Designing a minibinder for a probable xanthomonas secretion apparatus protein

Target sequence, from Pseudomonadota: MGTDIDIVSLLRQVLQEIGCADKMDDVVSPHLPLCINLRDGSEIRIDTSSDGVLFIAPMPSVTEEILAHASTLLARFLLRPPNPLFSPCRPVIVWYEDGLSLQAQLIADAQRMPEFRDALEYFFDETCALLHIVRD

Starting binder, 76 residues: SSFEERFERAVEEFVEALEELGLSIRAFLAFLAEAAQRGVDEERFVKLLSSAVESLRKGEDLEEAKKRFFEALREQ

The two are predicted to dock like this:
Amino acid sequence: MGTDIDIVSLLRQVLQEIGCADKMDDVVSPHLPLCINLRDGSEIRIDTSSDGVLFIAPMPSVTEEILAHASTLLARFLLRPPNPLFSPCRPVIVWYEDGLSLQAQLIADAQRMPEFRDALEYFFDETCALLHIVRD
Amino acid sequence: SSFEERFERAVEEFVEALEELGLSIRAFLAFLAEAAQRGVDEERFVKLLSSAVESLRKGEDLEEAKKRFFEALREQ
């Protein structure tokens, strides 16, 4: 319960520091993910409902044809060096029927500044890199 | 040819082998996800893919090929 409140405050602080405080949806429930809206209509969710903090970037409308065309770039993306701010070691891809998501479990020691800012910035960069790979 | 060309060719050959066998590209992605989880780098991944293509061409089931290669990786 207190962890959810702490994460909201950390996120607001980071978004204010980078001039993006208005990109965050209003926080209406501690049981729902926090959502950050990107300019291209994509979103990043921060889910604190489980036993930790999970970053999620859903990427709908990724077909098997797109995946096949992008297979080399996806391989290079997924084989990038690990990041110790995440458990077990890096963001992972989760596959859905008609798309994918990038997901990353934040380690407990990173739920504070500056580690939270570093982790969120890394996840933003990874999200943008993956969107570039799977779009067109 | 540079390593980048070898990497690209290795991925293309594996994807082509899957298509010839009627297997989904998601099988490649599952193989890739497991390699990434185990900390496999690009050079080692090329070797794993080449071995997997060879095994598939011999009629081996993909899941058996995956198990053998990741068991061999553990011994390195």

The target site is largely helical, with nonpolar L67, A68, L74, A75, L78 and L79 alongside polar E64, S71, T72 and R76. Strand residues W95 and Y96 and loop residue R90 lie nearby. The binder meets this surface with its first three helices.

All structures and binding effects described here are computed, not measured. Each trial swaps binder residues in the baseline, the best design so far. Target residues are always identified as such.

Trial 1. Problem: Describe how the L32I/Q37F variant binds compared with the baseline. Solution: It is predicted to bind about as well. In helix 2, I32 keeps target A75 and L78 but loses L74 and L79. Q37 only grazes target R90, whereas F37 rests against target P88. Loss and gain may cancel, and the starting design remains the baseline.

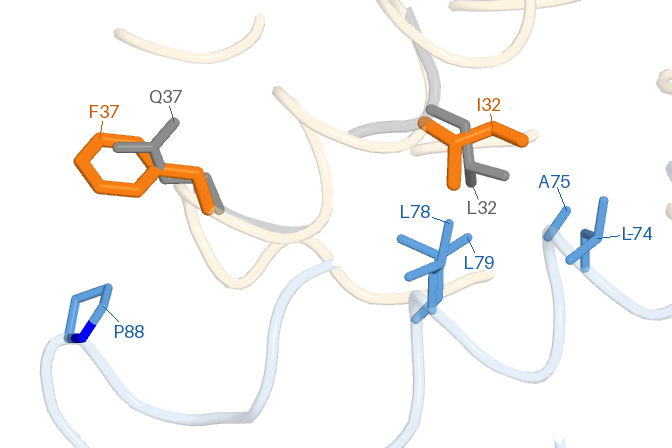
L32I/Q37F near target L74, A75, L78, L79 and P88, with old side chains gray, new ones orange and target residues blue. Throughout, dashed lines are the polar contacts of just the one model drawn; the discussion ignores those that don't recur across predictions.

Trial 2. Problem: If the E4S variant were made, would it lose grip on the target? Solution: No, its predicted grip stays about the same. In helix 1, E4 hardly reaches target R76, while S4 hydrogen-bonds to it. This uncharged contact apparently adds little, and the swap is not kept.

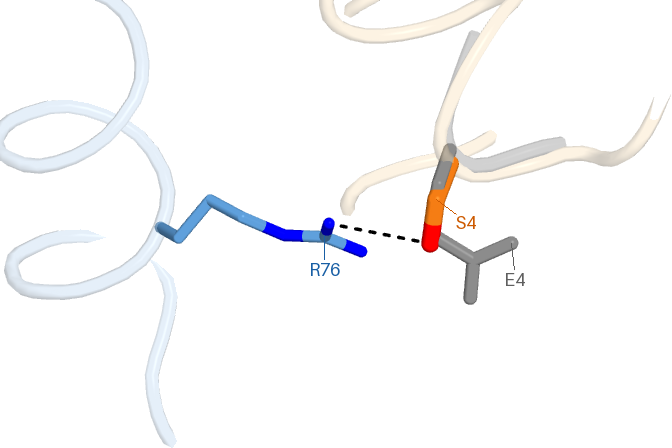
E4S beside target R76.

Trial 3. Problem: Might F28S/F45I be expected to bind more poorly? Solution: Yes, much poorer binding is expected. In helix 2, the small serine gives up F28's contact with target S71. In helix 3, I45 still meets target L79. Contacts also shift at binder positions 7, 11 and 24 to 26, suggesting that one or both rings help seat the helices. The pair is dropped.

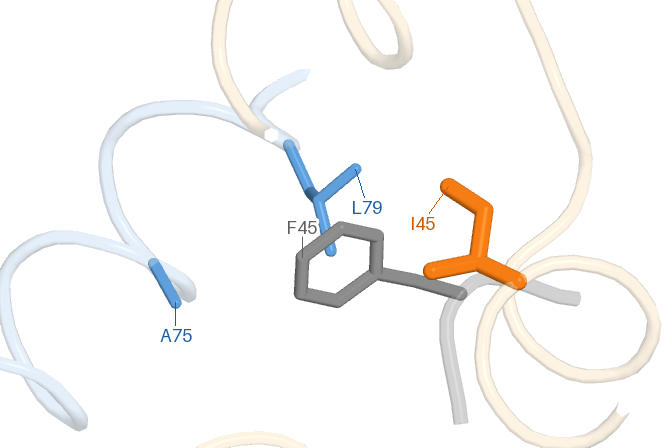
F45I with target A75 and L79.

Trial 4. Problem: How does E4D compare with the baseline? Solution: It is predicted to bind more tightly. D4 forms a salt bridge with target R76, which E4 only brushes. Aspartate retains the charge that serine lacks, and its shorter chain probably positions that charge better than glutamate does. E4D joins the baseline.

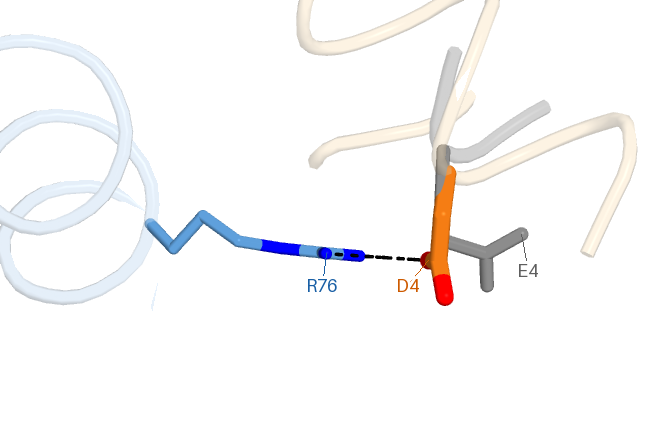
E4D beside target R76.

Trial 5. Problem: Would V40F/E42N loosen the binder's grip? Solution: Yes, the modelled grip loosens greatly. In helix 3, E42 forms a salt bridge with target R76 and lies against target L79; neutral N42 does neither. In the preceding loop, F40 loses V40's faint touch on target L79. The missing bridge is a plausible cause, though the bulky ring may contribute. Neither swap is kept.

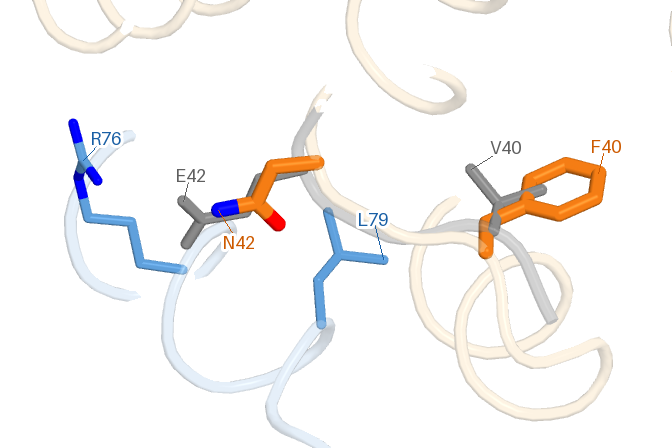
V40F/E42N with target R76 and L79.

Trial 6. Problem: Should V15Q/A36M be expected to bind more poorly? Solution: Yes, it should bind far more poorly. In the baseline, V15 in helix 1 skims target S71, and A36 in helix 2 sits against target L79. The variant cannot be placed reliably on the target, so crowding by methionine or disruption by polar glutamine remains conjecture. Both are discarded.

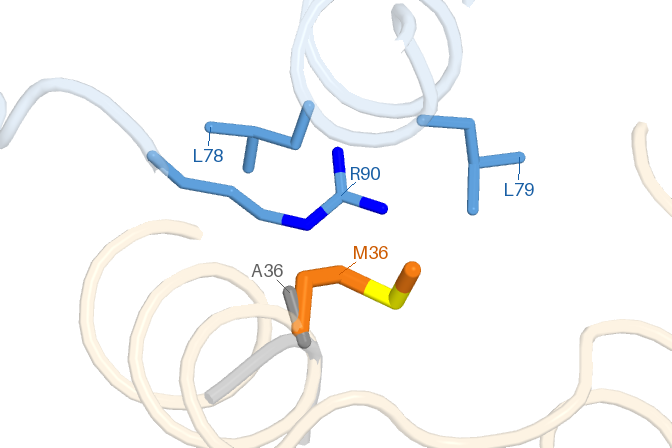
A36M near target L78, L79 and R90.

Trial 7. Problem: Describe the binding of F7W/E42R relative to the baseline. Solution: It is predicted to be much weaker. F7 in helix 1 nestles among target T72, A75, R76 and L79, where tryptophan may be too large. R42 replaces an acidic partner of target R76 with a like charge. No trustworthy binding arrangement emerges to separate these explanations, and the baseline stands.

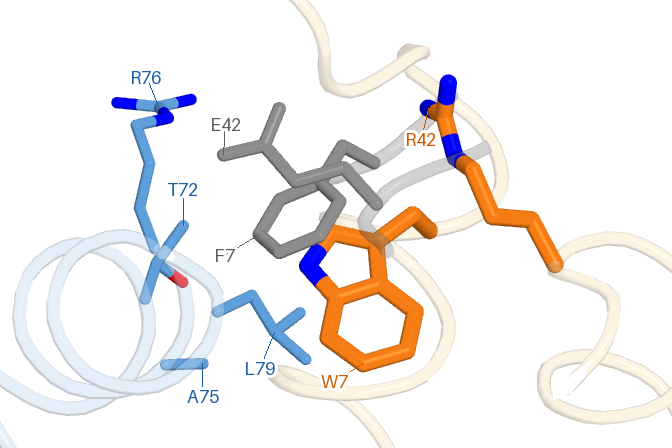
F7W/E42R with target T72, A75, R76 and L79.

Trial 8. Problem: If E12Q/L32V were made, would it lose grip? Solution: No, its grip is predicted to tighten. E12 in helix 1 has no lasting partner on the target, but Q12 hydrogen-bonds to target S71 and T72, whose hydroxyls suit an amide. The smaller V32 retains target A75, L78 and L79, and binder F28 gains target A75. New hydrogen bonds, a closer fit or both could be responsible. Both swaps join E4D in the baseline.

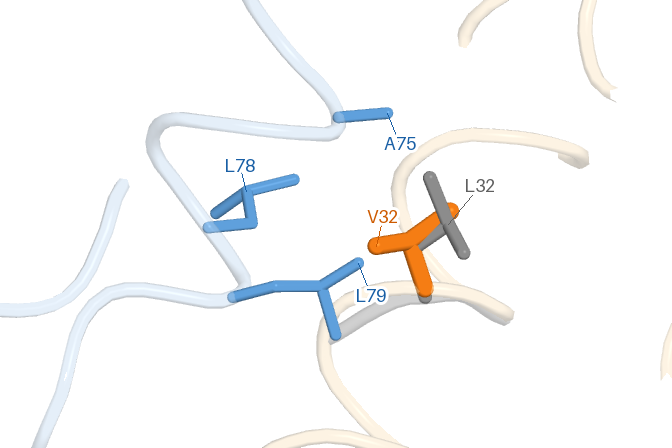
L32V against target A75, L78 and L79.

Trial 9. Problem: Might V40A be expected to bind more poorly? Solution: No; binding should be similar. Valine and alanine both make only glancing contact with target L79, so trimming this loop residue probably sacrifices little. The baseline keeps V40.

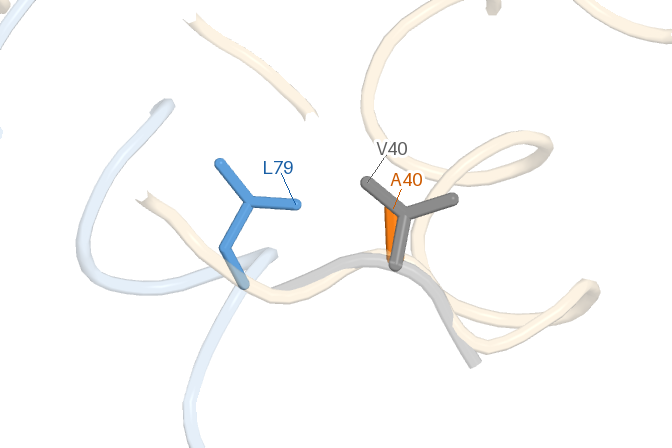
V40A near target L79.

Trial 10. Problem: How does E20S/L29A bind compared with the baseline? Solution: Predicted binding is about equal. Position 20 in helix 1 stays off the target. L29 in helix 2 fits against target L67, L74, L78 and W95, while A29 loses L67 and only skims the rest. Binder R26 also loses target L67 and Y96. New contacts from binder I25 to target L74 and binder F28 to target S71 may compensate. Neither swap is adopted.

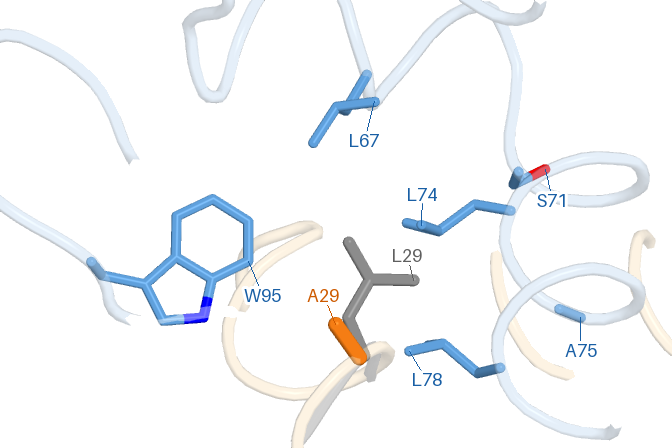
L29A among target L67, S71, L74, A75, L78 and W95.

Trial 11. Problem: Would E34Q/V40A lose grip on the target? Solution: No, the computed grip is much the same. Position 34 in helix 2 engages the target with neither side chain, and A40 again just brushes target L79. The interface seems to depend little on either swap, and the baseline is unchanged.

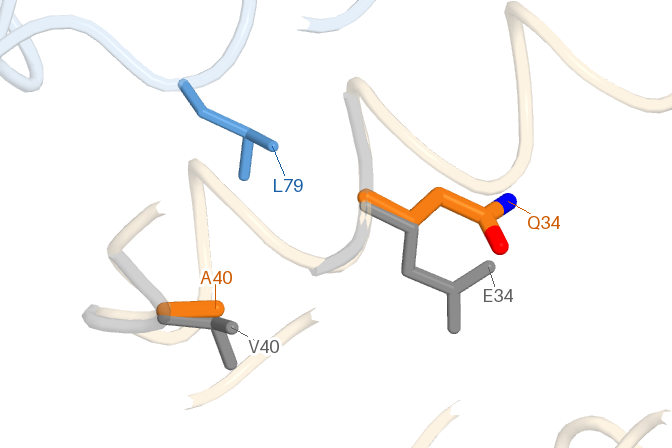
E34Q/V40A, with target L79 drawn.

Trial 12. Problem: Is poorer binding expected from D4Y/F45Y? Solution: Yes, poorer binding is expected. Y4 leans against target R76 but cannot replace D4's salt bridge. Y45 keeps the contact with target L79 while bringing a hydroxyl into a nonpolar setting. The lost bridge would agree with the earlier position 4 results, but either swap could contribute. Both are rejected.

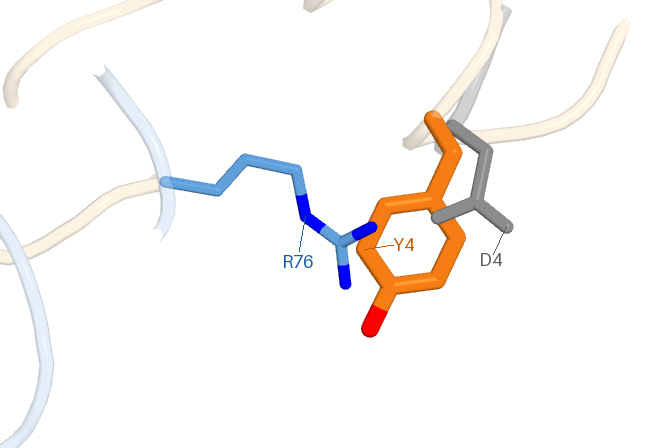
D4Y beside target R76.

Trial 13. Problem: Describe how R26D/E42R binds compared with the baseline. Solution: It is predicted to bind far more weakly. R26 in helix 2 lies along target L67 and W95 and hydrogen-bonds to the target Y96 backbone. D26 hydrogen-bonds to target W95 but brings negative charge close to target E64. R42 contacts target L79 and R76, including the R76 backbone, but the salt bridge is gone. Binder L29 and V32 also lose nonpolar contacts. Repulsion at either swapped position is plausible, and the pair is dropped.

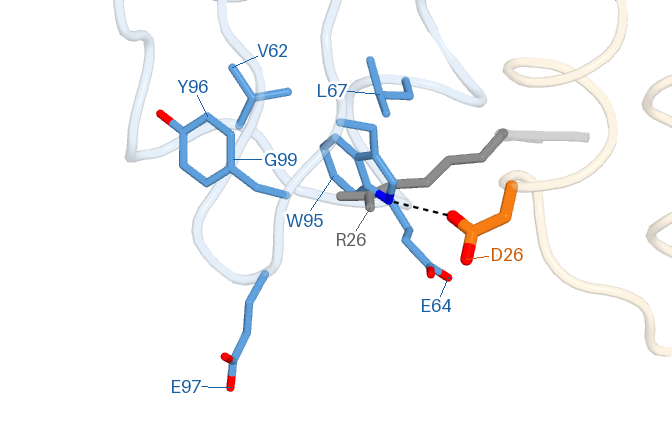
R26D near target V62, E64, L67, W95, Y96, E97 and G99.

Trial 14. Problem: If E75A were made, would its grip loosen? Solution: No, its predicted grip holds about level. This helix 4 position is away from the target, so removing its charge disturbs no contact. The swap is not retained.

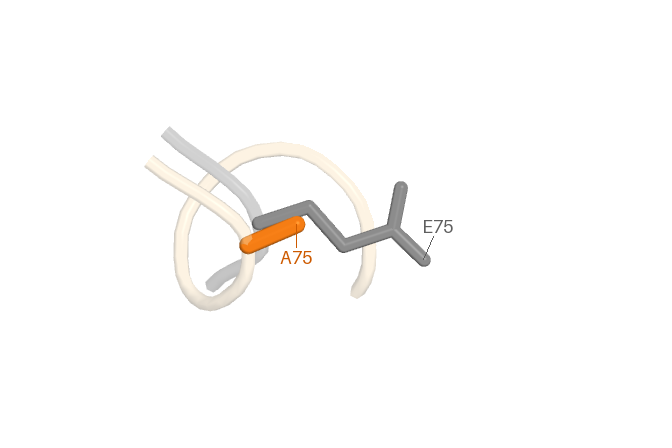
E75A, with no target residue close enough to draw.

Trial 15. Problem: Might S51K be expected to bind more poorly? Solution: No; similar binding is expected. Neither serine nor lysine at this helix 3 position reaches the target, so the added charge finds no partner there. S51 stays.

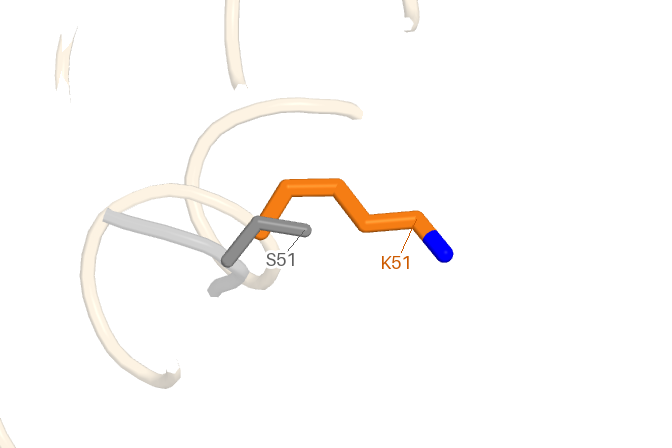
S51K, with no target residue near enough to show.

Trial 16. Problem: How does S55R compare with the baseline? Solution: It is predicted to bind more weakly. Neither side chain at this helix 3 position engages the target. Elsewhere, binder L29 loses target L78 and binder V32 loses target L79, while binder F28 gains target S71. The effect may be indirect, but the contacts do not show how it arises. S55 stays.

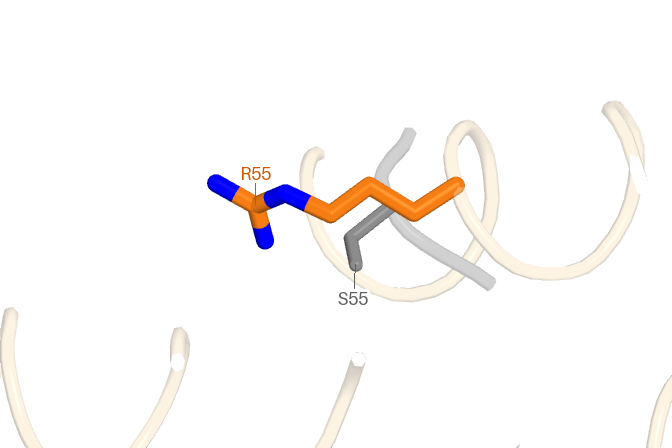
S55R, with no target residue within drawing range.

Trial 17. Problem: Would L23K lose grip on the target? Solution: No, the modelled grip is essentially unchanged. In the loop before helix 2, neither nonpolar leucine nor charged lysine holds a target contact, which may explain the tolerance. The baseline keeps L23.

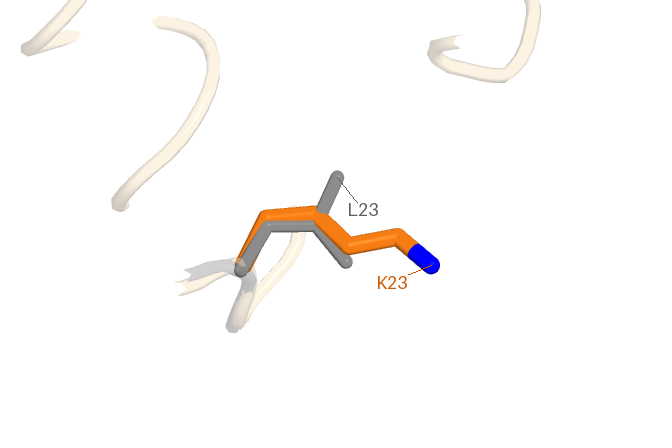
L23K, with no target residue close enough to appear.

Trial 18. Problem: Should Q37D be expected to bind more poorly? Solution: No; binding should be similar. Q37 has no persistent target contact in this baseline, while D37 forms a salt bridge with target R90. At the edge of the site, competition from water may offset the attraction. The swap is not adopted.

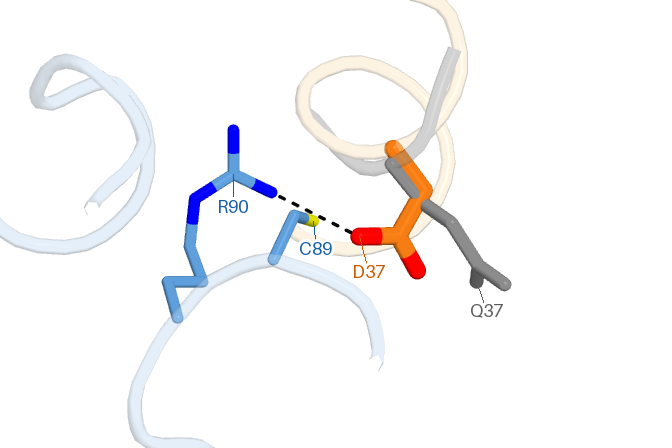
Q37D near target C89 and R90.

Trial 19. Problem: Describe how K47E/Q76N binds compared with the baseline. Solution: It is predicted to bind about equally well. The charge reversal in helix 3 and the shorter amide at the binder's C-terminus neither make nor break a target contact. Neither is kept.

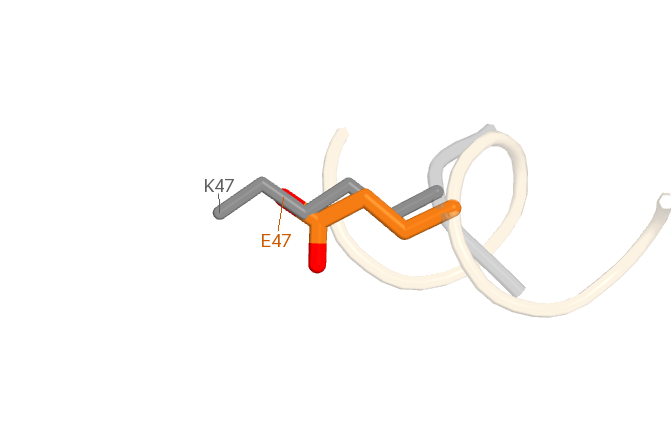
K47E, with no target residue near enough to draw.

The best design overall is E4D/E12Q/L32V, which has a confidently modelled interface and is predicted to bind far better than the start.

Final binder: SSFDERFERAVQEFVEALEELGLSIRAFLAFVAEAAQRGVDEERFVKLLSSAVESLRKGEDLEEAKKRFFEALREQ

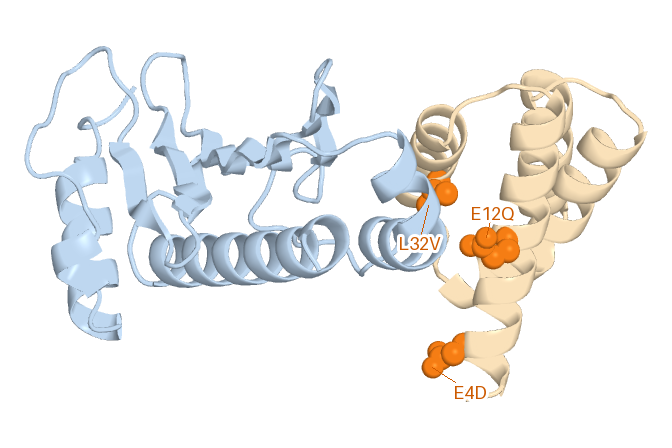
The final complex, with the target pale blue, the binder pale orange and side chains that differ from the start as orange spheres.

The predictions favor a binder that covers the target's nonpolar helical surface and supplies matching polar partners around it. Binder F7, F28 and F45 provide aromatic rings around target A75 and L79, joined by compact V32 and A36. Binder I25 and L29 cover the region around target L67, although alanine at 29 is tolerated alongside E20S.

Target R76 favors acidic partners: aspartate at binder position 4, the only gain traced to a single swap, and glutamate at 42. Target S71 and T72 accommodate a neutral amide at binder position 12, while binder R26 reaches target W95 and the Y96 backbone.

The predictions argue against removing those acids, putting an acid near target E64, shrinking the rings at 28 and 45, or enlarging residues 7 and 36, though each warning comes from paired swaps. An extra salt bridge to target R90 brings no clear predicted benefit. Most swaps away from the interface have little computed effect, but arginine at binder position 55 is best avoided.